Scientist: The target is a PqqD family protein from an Elusimicrobiota bacterium: MIYNQGMGYKPKKGLAHREIDGSVYIVDAAGSRLHRLNGTGSFIWKNLASGKTPGSIAAALRKEFEVSGEEASADTEDFIRELEKAGLVEEK

The starting binder is a nanobody, numbered sequentially like the target: EVQLVESGGGLVQAGGSLRLFCAASGFLFDLHSMAWLRQAPGKRREWVALINIFGNTEYADSVKDRFTISRDNAKNTVSLQMNSLKPEDTAIYFCARVSLSGRNLWGQGTQVTVSS

Here is the predicted structure of the unmutated complex.
């Protein structure tokens, strides 16, 4: 999935999102849904929204949360796939 | 080290209730959907309930409206409240970390036995 060269992920167009008390909230206008991310998920989302690649995000995650590099990469991949399944991110 | 440890199983009369707990450690719990599966003797392991990274839940038809999955991201736990238990709910129940990239993980399981 994240295997494609030069590919990254970004928030899907048309979503409103903002941070409140350390949690990212995402409004999905198409589905009339509100999503809340906690802790580590909010960190990853903010980095995606600022244009960072999955590899860069995994590196930042290691520093912020003191996890191994392999777990950081794998957890980032799993999380991005969860966001993609929920219709919140798209490849670019 | 990645671990999922289930607890709360036991023997209960039909119509009774039981609450299972799962303690997760060694991974970034917030980032994963979590699930309960079960396996009765001689049967295939079957999906029971799922709670995703947003807290949204899904249930197998056989347990819908009787079972409730919940998660506590602050404590890295997932729970399964089981009400109106039937003998056919007798199984080993497994807590699982769900991976859309093929990294599924489950614990050793906890036995639930429902007597008539």
């Amino acid at each position: 999935m994240i295997y494609n060269q030069g590919m990254g992920y970004k928030p899907k167009k048309g979503l409103a999102h903002r941070e409140i008390d350390g949690s990212v909230y995402i409004v999905d206008a198409a589905g009339s849904r509100l999503h809340r991310l906690n802790g580590t998920g909010s960190f990853i989302w903010k980095n995606l929204a600022s244009g960072k690649t999955p590899g860069s995000i995994a590196a930042a995650l290691r520093k912020e949360f003191e996890v191994s590099g392999e777990e950081a990469s794998a957890d980032t991949e799993d999380f991005i796939r969860e966001l993609e399944k929920a219709g919140l991110v798209e490849e670019k | 080290e990645v671990q999922l440890v289930e607890s709360g199983g036991g023997l209960v009369q039909a119509g009774g209730s039981l609450r299972l707990f799962c303690a997760a450690s060694g991974f970034l719990f917030d980032l994963h959907s979590m699930a309960w599966l079960r396996q009765a003797p001689g049967k295939r392991r079957e999906w029971v309930a799922l709670i995703n990274i947003f807290g949204n839940t899904e249930y197998a038809d056989s347990v819908k409206d009787r079972f409730t999955i919940s998660r506590d991201n602050a404590k890295n736990t997932v729970s399964l409240q089981m009400n109106s238990l039937k003998p056919e709910d007798t199984a080993i129940y497994f807590c699982a970390r769900v991976s859309l990239s093929g990294r599924n993980l489950w614990g050793q399981g906890t036995q639930v036995t429902v007597s008539s």

Colleague: All structures here are computed, so every effect on binding is a prediction rather than a measurement.

Scientist: The first candidate changes the binder's Asp30 to Leu in CDR1 and Leu100 to Arg in CDR3. Asp30 only grazes the target's Asn38, Gly39 and Thr40, while Leu100 rests against its Arg81, Glu82 and Lys85. Is binding better or worse?

Colleague: Worse, by prediction, with no reliable bound arrangement. Arginine might be repelled by the target's Arg81 and Lys85, but this pair doesn't isolate the cause. The starting design remains the parent, our best so far.

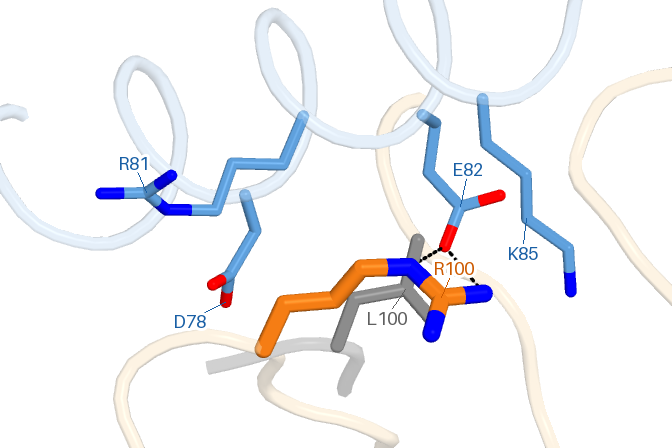
Leu100 to Arg near target Arg81, Glu82 and Lys85, with the old side chain gray, the new one orange and target residues blue. Each close-up shows one of several predicted models, with close polar atoms joined by dashes; the text follows the consensus of the predictions, so the two can differ.

Scientist: The binder's Leu31 sits against the target's helical residues Thr40, Ile44, Asp75 and Phe79. Say we mutate Leu31 to Asn. Gain, loss, or no real change?

Colleague: A large predicted loss, and the complex becomes uncertain. Asparagine is similar in size but polar, so it probably suits the greasy surface of Ile44 and Phe79 poorly.

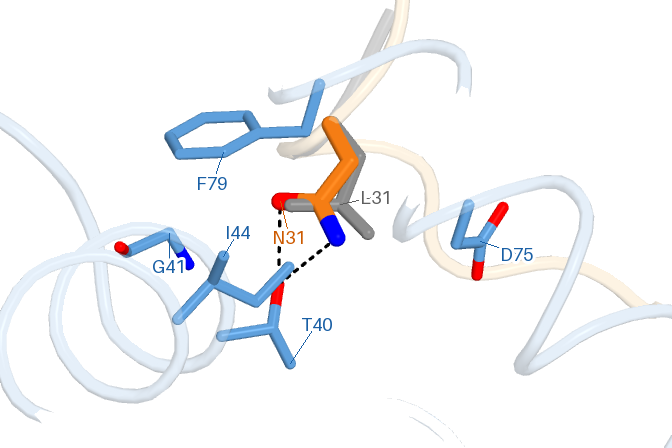
Leu31 to Asn, with target Thr40, Ile44, Asp75 and Phe79.

Scientist: Take Leu31 to Ile at that same patch, plus Ser101 to Tyr in CDR3. Ser101 touches the target's Glu77 and hydrogen-bonds to its Asp78. Is binding gained or reduced?

Colleague: Neither; predicted binding is about unchanged, so the parent stays. Ile31 keeps leucine's contacts, as a similar hydrophobe might. Tyr101 hydrogen-bonds to Glu77 instead of Asp78, and small gains and losses elsewhere may cancel.

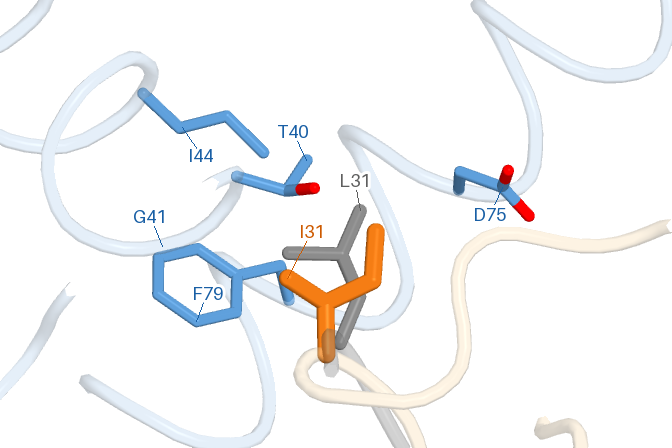
Leu31 to Ile, with target Thr40, Ile44, Asp75 and Phe79.

Scientist: Is Asp30 to Leu alone, at that light contact with the target's Asn38 to Thr40, likely to be harmful?

Colleague: No, likely neutral in the model, and it isn't kept. Leu30 lies against the target's Gly39, which offers little to grip. That points to Arg100 as the likelier problem in the first candidate.

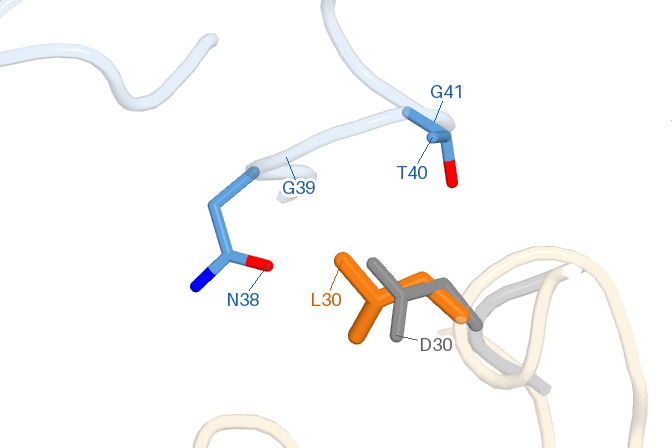
Asp30 to Leu, with target Asn38, Gly39 and Thr40.

Scientist: Now pair Leu31 to Ile with Ser101 to Phe, replacing the leucine by the target's Phe79 and the serine bonded to its Asp78. True or false: this favors binding.

Colleague: False; it is predicted to disfavor binding, and no dependable complex emerges. Only a hydroxyl separates this from the Ile31 and Tyr101 candidate, suggesting that position 101 needs a polar group beside these acidic target residues.

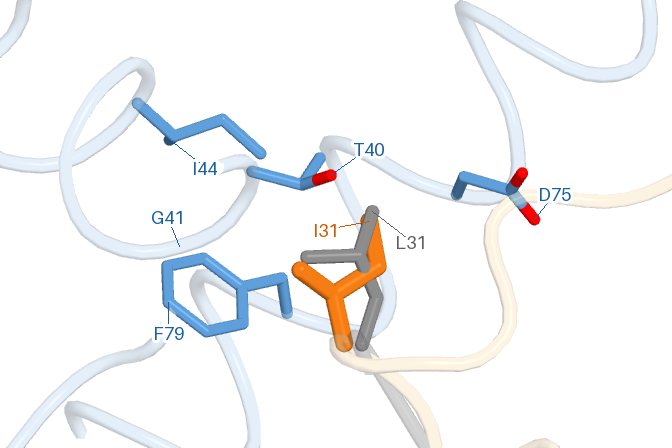
Leu31 to Ile, with target Thr40, Ile44 and Phe79.

Scientist: His32 in CDR1 lies against the target's Asp75 and Asp78, hydrogen-bonding to Asp75. With His32 to Tyr, does the binder fare better or worse than the parent?

Colleague: Better, in the prediction, and it becomes the parent. Tyr32 keeps the ring packing and hydrogen-bonds to both aspartates, while the binder's Ser101 gains contacts with target Asp78 and Arg81. That fuller network may explain the gain in this setting.

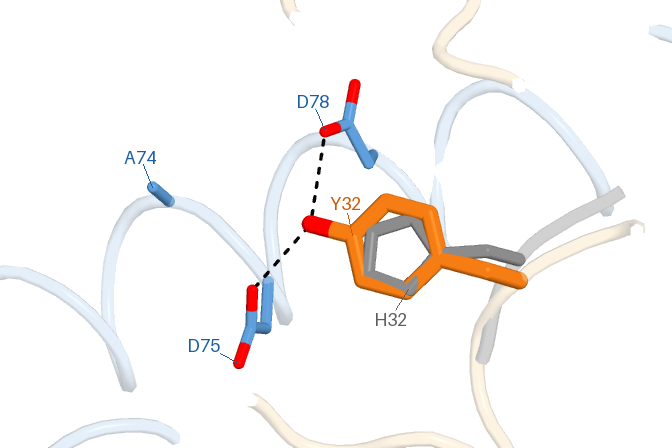
His32 to Tyr, with target Asp75 and Asp78.

Scientist: Suppose we make Leu28 to Gly and Leu31 to Arg, both in CDR1. Leu28 nestles among the target's Thr40, Leu61, Phe65, Val67 and Asp75, and Leu31 covers its Ile44 and Phe79. Gain or loss?

Colleague: A large computed loss, with no trustworthy placement of the binder. Glycine removes a hydrophobic anchor, and arginine brings charge to an oily patch. Either could be responsible.

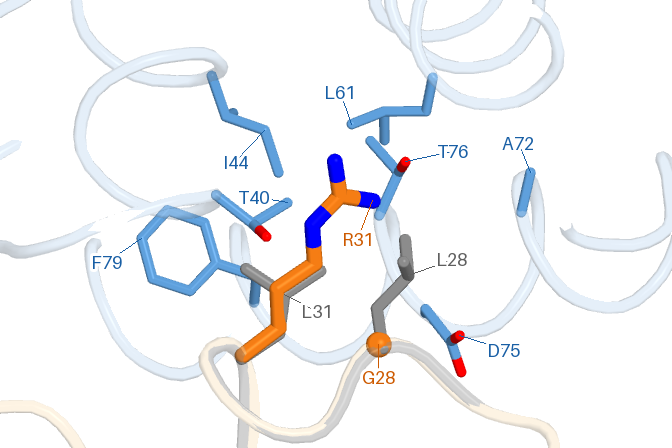
Leu28 to Gly and Leu31 to Arg, laid onto the earlier design's pose, with target Ile44, Leu61, Asp75 and Phe79.

Scientist: Phe27 in CDR1 just brushes the target's Glu71 and Asp75, and Ser99 in CDR3 hydrogen-bonds to its Asp78. Is binding gained or reduced with Phe27 to His and Ser99 to Lys?

Colleague: Greatly reduced, the prediction says. The model can't settle on a complex, so there are no new contacts to help apportion blame.

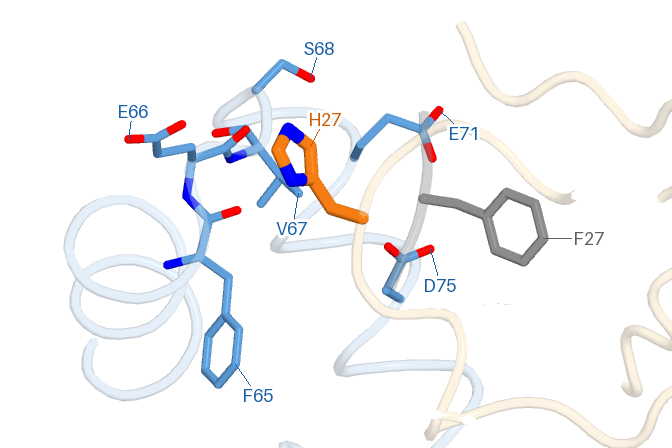
Phe27 to His, laid onto the earlier design's pose, with target Glu71 and Asp75.

Scientist: Is Ser99 to Lys by itself, replacing that serine bonded to the target's Asp78, likely to hurt?

Colleague: Yes, it is predicted to be very harmful, again without a credible complex. Lysine opposite aspartate sounds attractive, but the long chain may not fit where serine does. This mutation could account for the previous loss, leaving His27's effect unknown.

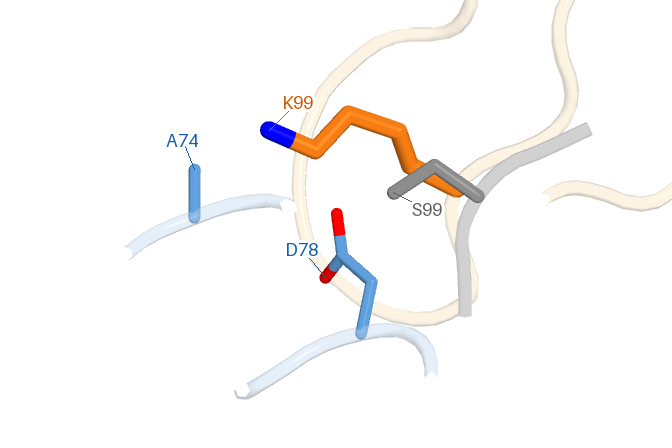
Ser99 to Lys, with target Ala74 and Asp78.

Scientist: Arg103 in CDR3 forms salt bridges with the target's Glu71, Asp75 and Asp78 and leans on its Ala74. True or false: Arg103 to Ser favors binding.

Colleague: False; modelled binding weakens. Ser103 makes no lasting contact with the target. It is short and uncharged, so it presumably can't replace arginine along this acidic helix face.

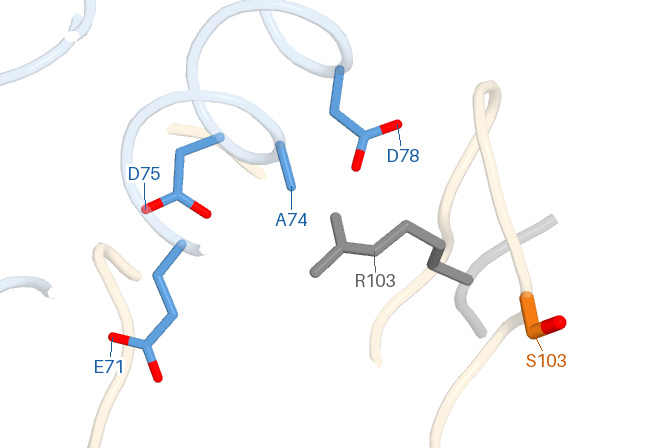
Arg103 to Ser, with target Glu71, Ala74, Asp75 and Asp78.

Scientist: The binder's Tyr32 packs against and hydrogen-bonds to the target's Asp75 and Asp78. Is Tyr32 to Pro better or worse than the parent?

Colleague: Worse, as computed. Pro32 loses touch with the target, and a new salt bridge from binder Arg97 to target Glu71 doesn't compensate. Proline has no hydrogen-bond donor and may also distort the loop.

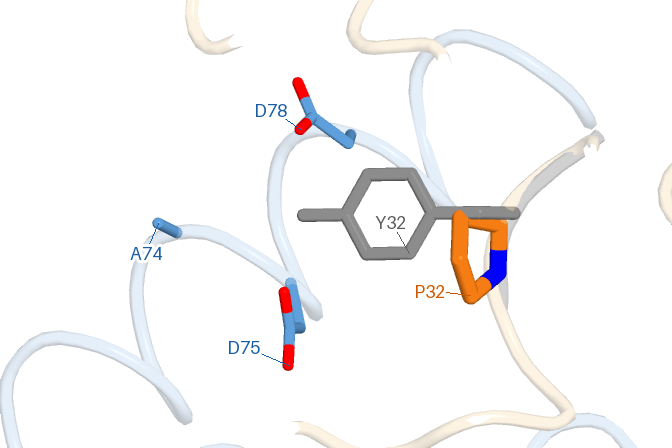
Tyr32 to Pro, with target Asp75 and Asp78.

Scientist: In this parent, Asp30 touches the target's Thr40 and hydrogen-bonds to it, backbone included. Say we mutate Asp30 to Ser. Gain, loss, or no real change?

Colleague: A large predicted gain, making this the new parent. Ser30 hydrogen-bonds to Thr40 and, through its own backbone, to target Asn38. The binder's Phe27 and Arg97 also engage target Glu71. Since leucine was neutral here, shedding the charge seems insufficient; a small polar residue may let the loop seat better.

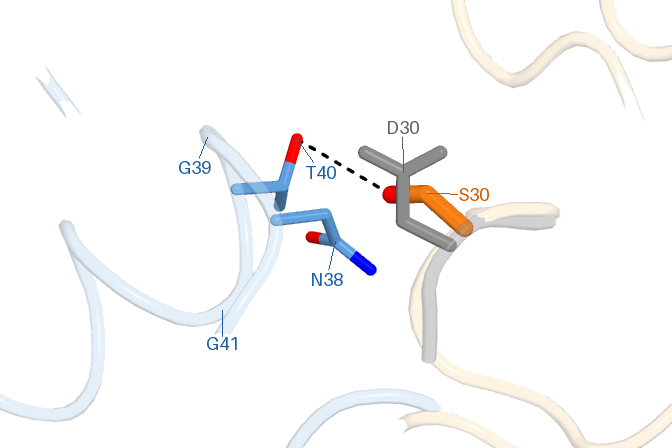
Asp30 to Ser, with target Asn38 and Thr40.

Scientist: Next come Leu28 to Ile and, in CDR2, Gly55 to Asp. Leu28 contacts the target's Leu61, Phe65, Val67 and Asp75, while Gly55 has no consistent partner. Is binding gained or reduced?

Colleague: Gained, by prediction, and both mutations carry forward. Ile28 keeps those contacts and adds target Ala72, while Asp55 forms a salt bridge with Arg36 on a target strand. Better packing, charge pairing or both could be at work.

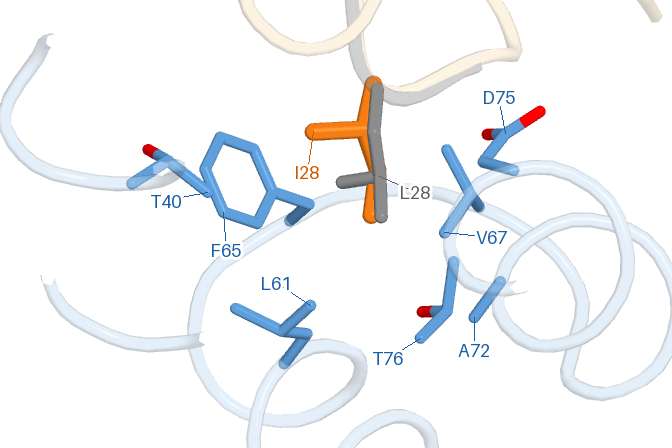
Leu28 to Ile, with target Leu61, Phe65, Val67, Ala72 and Asp75.

Scientist: Consider Ile28 to Leu, in that hydrophobic pocket, together with Tyr32 to Gln, replacing the ring on the target's Asp75 and Asp78. Is that likely to be harmful?

Colleague: Yes, the model expects weaker binding. Leu28 makes the same contacts as isoleucine, whereas Gln32 keeps only a hydrogen bond to Asp75. Losing the ring's packing is the likelier cause, though it isn't isolated.

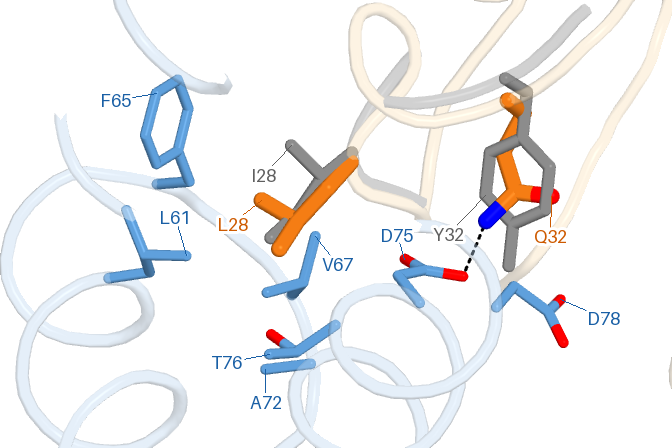
Ile28 to Leu and Tyr32 to Gln, with target Leu61, Phe65, Val67, Asp75 and Asp78.

Scientist: The binder's Phe27 now rests on the target's Glu71. True or false: Phe27 to Val favors binding.

Colleague: False; predicted binding falls sharply. Val27 no longer holds onto the target. The binder's Val2 also loses target Glu71, and Ile28 loses its packing and backbone hydrogen bond with target Asp75. The large ring probably braces CDR1, doing more than its direct contact suggests.

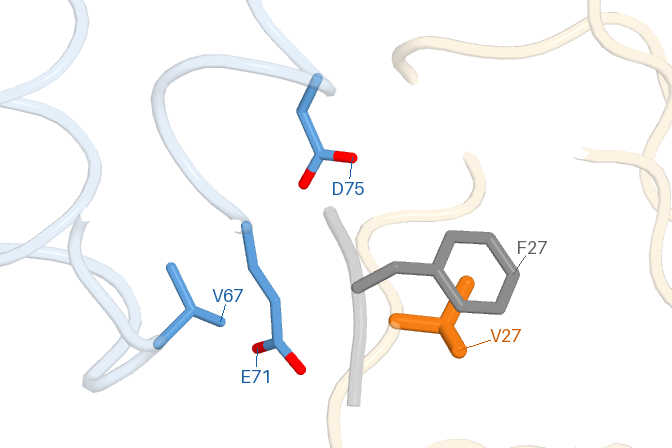
Phe27 to Val, with target Val67, Glu71 and Asp75.

Scientist: The binder's Ser101 hydrogen-bonds to the target's Asp78 and touches its Arg81. Tell me whether Ser101 to Glu leaves it holding the target more or less tightly than the parent.

Colleague: Neither; predicted binding looks about equal, so serine stays. Glu101 touches both residues and forms a salt bridge with Arg81. The lost hydrogen bond and the nearby negative charge of Asp78 may offset that.

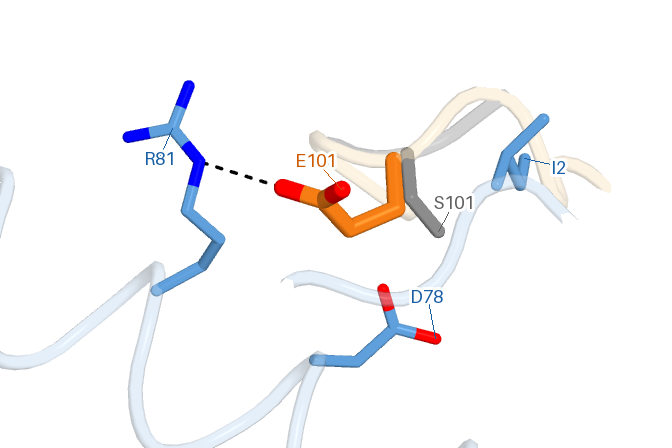
Ser101 to Glu, with target Asp78 and Arg81.

Scientist: Ile53 in CDR2 lies against the target's Phe79 and Glu82. Suppose we make Ile53 to Val. Gain or loss?

Colleague: No real change is predicted, and it isn't adopted. Val53 retains both contacts, so isoleucine's extra carbon apparently contributes little.

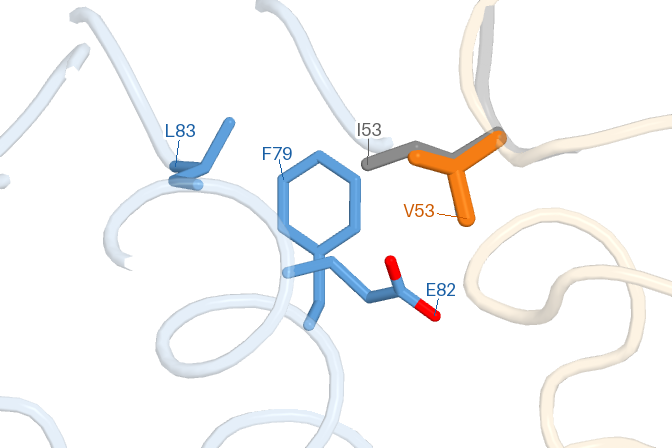
Ile53 to Val, with target Phe79 and Glu82.

Scientist: Is binding gained or reduced with Tyr32 to His, restoring the original residue where tyrosine bonds to the target's Asp75 and Asp78?

Colleague: Neither; computed binding is about the same, and the parent stands. His32 packs against both aspartates but bonds only to Asp75, while binder Arg103 adds packing on Asp78. Tyrosine's earlier advantage seems to depend on context, and either polar ring serves here.

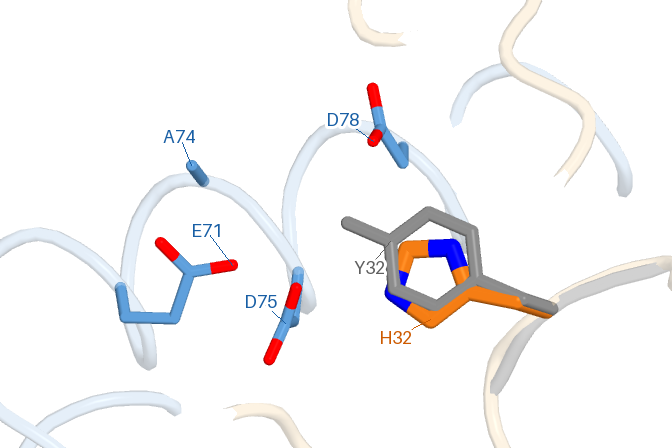
Tyr32 to His, with target Asp75 and Asp78.

Scientist: Phe54 in CDR2 fits among the target's His35, Leu37, Leu83, Ala86 and Leu88, and Leu100 lies on its Arg81, Glu82 and Lys85. Are Phe54 to Gln and Leu100 to Tyr together likely to be harmful?

Colleague: Yes, likely harmful in the model. Gln54 only skims target His35 and Arg36, Tyr100 keeps just Glu82, and the binder's Ile53 loses Glu82. Both sites give up packing, so neither can take all the blame.

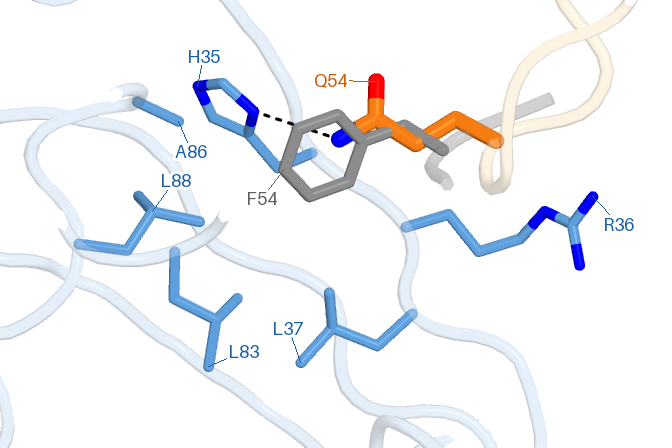
Phe54 to Gln, with target His35, Leu37, Leu83, Ala86 and Leu88.

Scientist: Which design comes out best overall?

Colleague: The one carrying Leu28 to Ile, Asp30 to Ser, His32 to Tyr and Gly55 to Asp. It is predicted to bind far better than the start, with a confidently modelled interface: EVQLVESGGGLVQAGGSLRLFCAASGFIFSLYSMAWLRQAPGKRREWVALINIFDNTEYADSVKDRFTISRDNAKNTVSLQMNSLKPEDTAIYFCARVSLSGRNLWGQGTQVTVSS

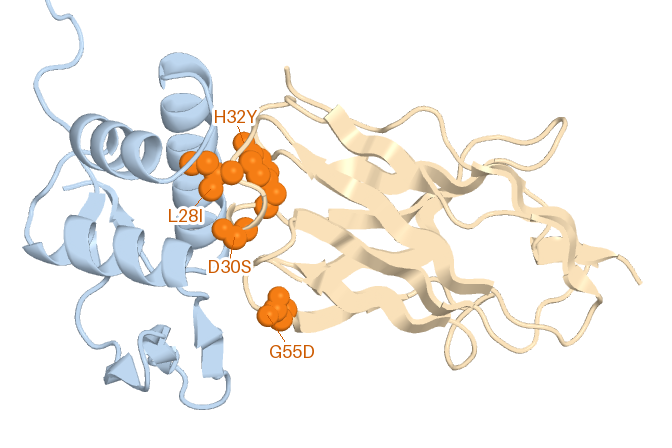
The final complex, with the target pale blue, the binder pale orange and side chains that differ from the start as orange spheres.

Scientist: What does this target want from a binder?

Colleague: The predictions favor hydrophobic anchors beside a polar network. Binder positions 28 and 31 suit leucine or isoleucine, facing the target's Leu61, Phe65 and Val67, and its Ile44 and Phe79, respectively. Position 53 accepts isoleucine or valine, and Phe27 seems to support CDR1. Phe54 and Leu100 look worth keeping, although each was changed only alongside another mutation.

Along the target's acidic Glu71, Asp75 and Asp78, the models favor Arg103, a small Ser99, tyrosine or histidine at 32, and a polar group at 101. Serine at 30, beside target Asn38 and Thr40, gives the largest predicted gain from a single mutation, and Asp55 may help by pairing with target Arg36.

The predictions argue against polar or charged residues at 31, valine at 27, proline at 32, lysine at 99 and giving up Arg103. An opposite charge nearby is not enough; the side chain apparently has to fit as well.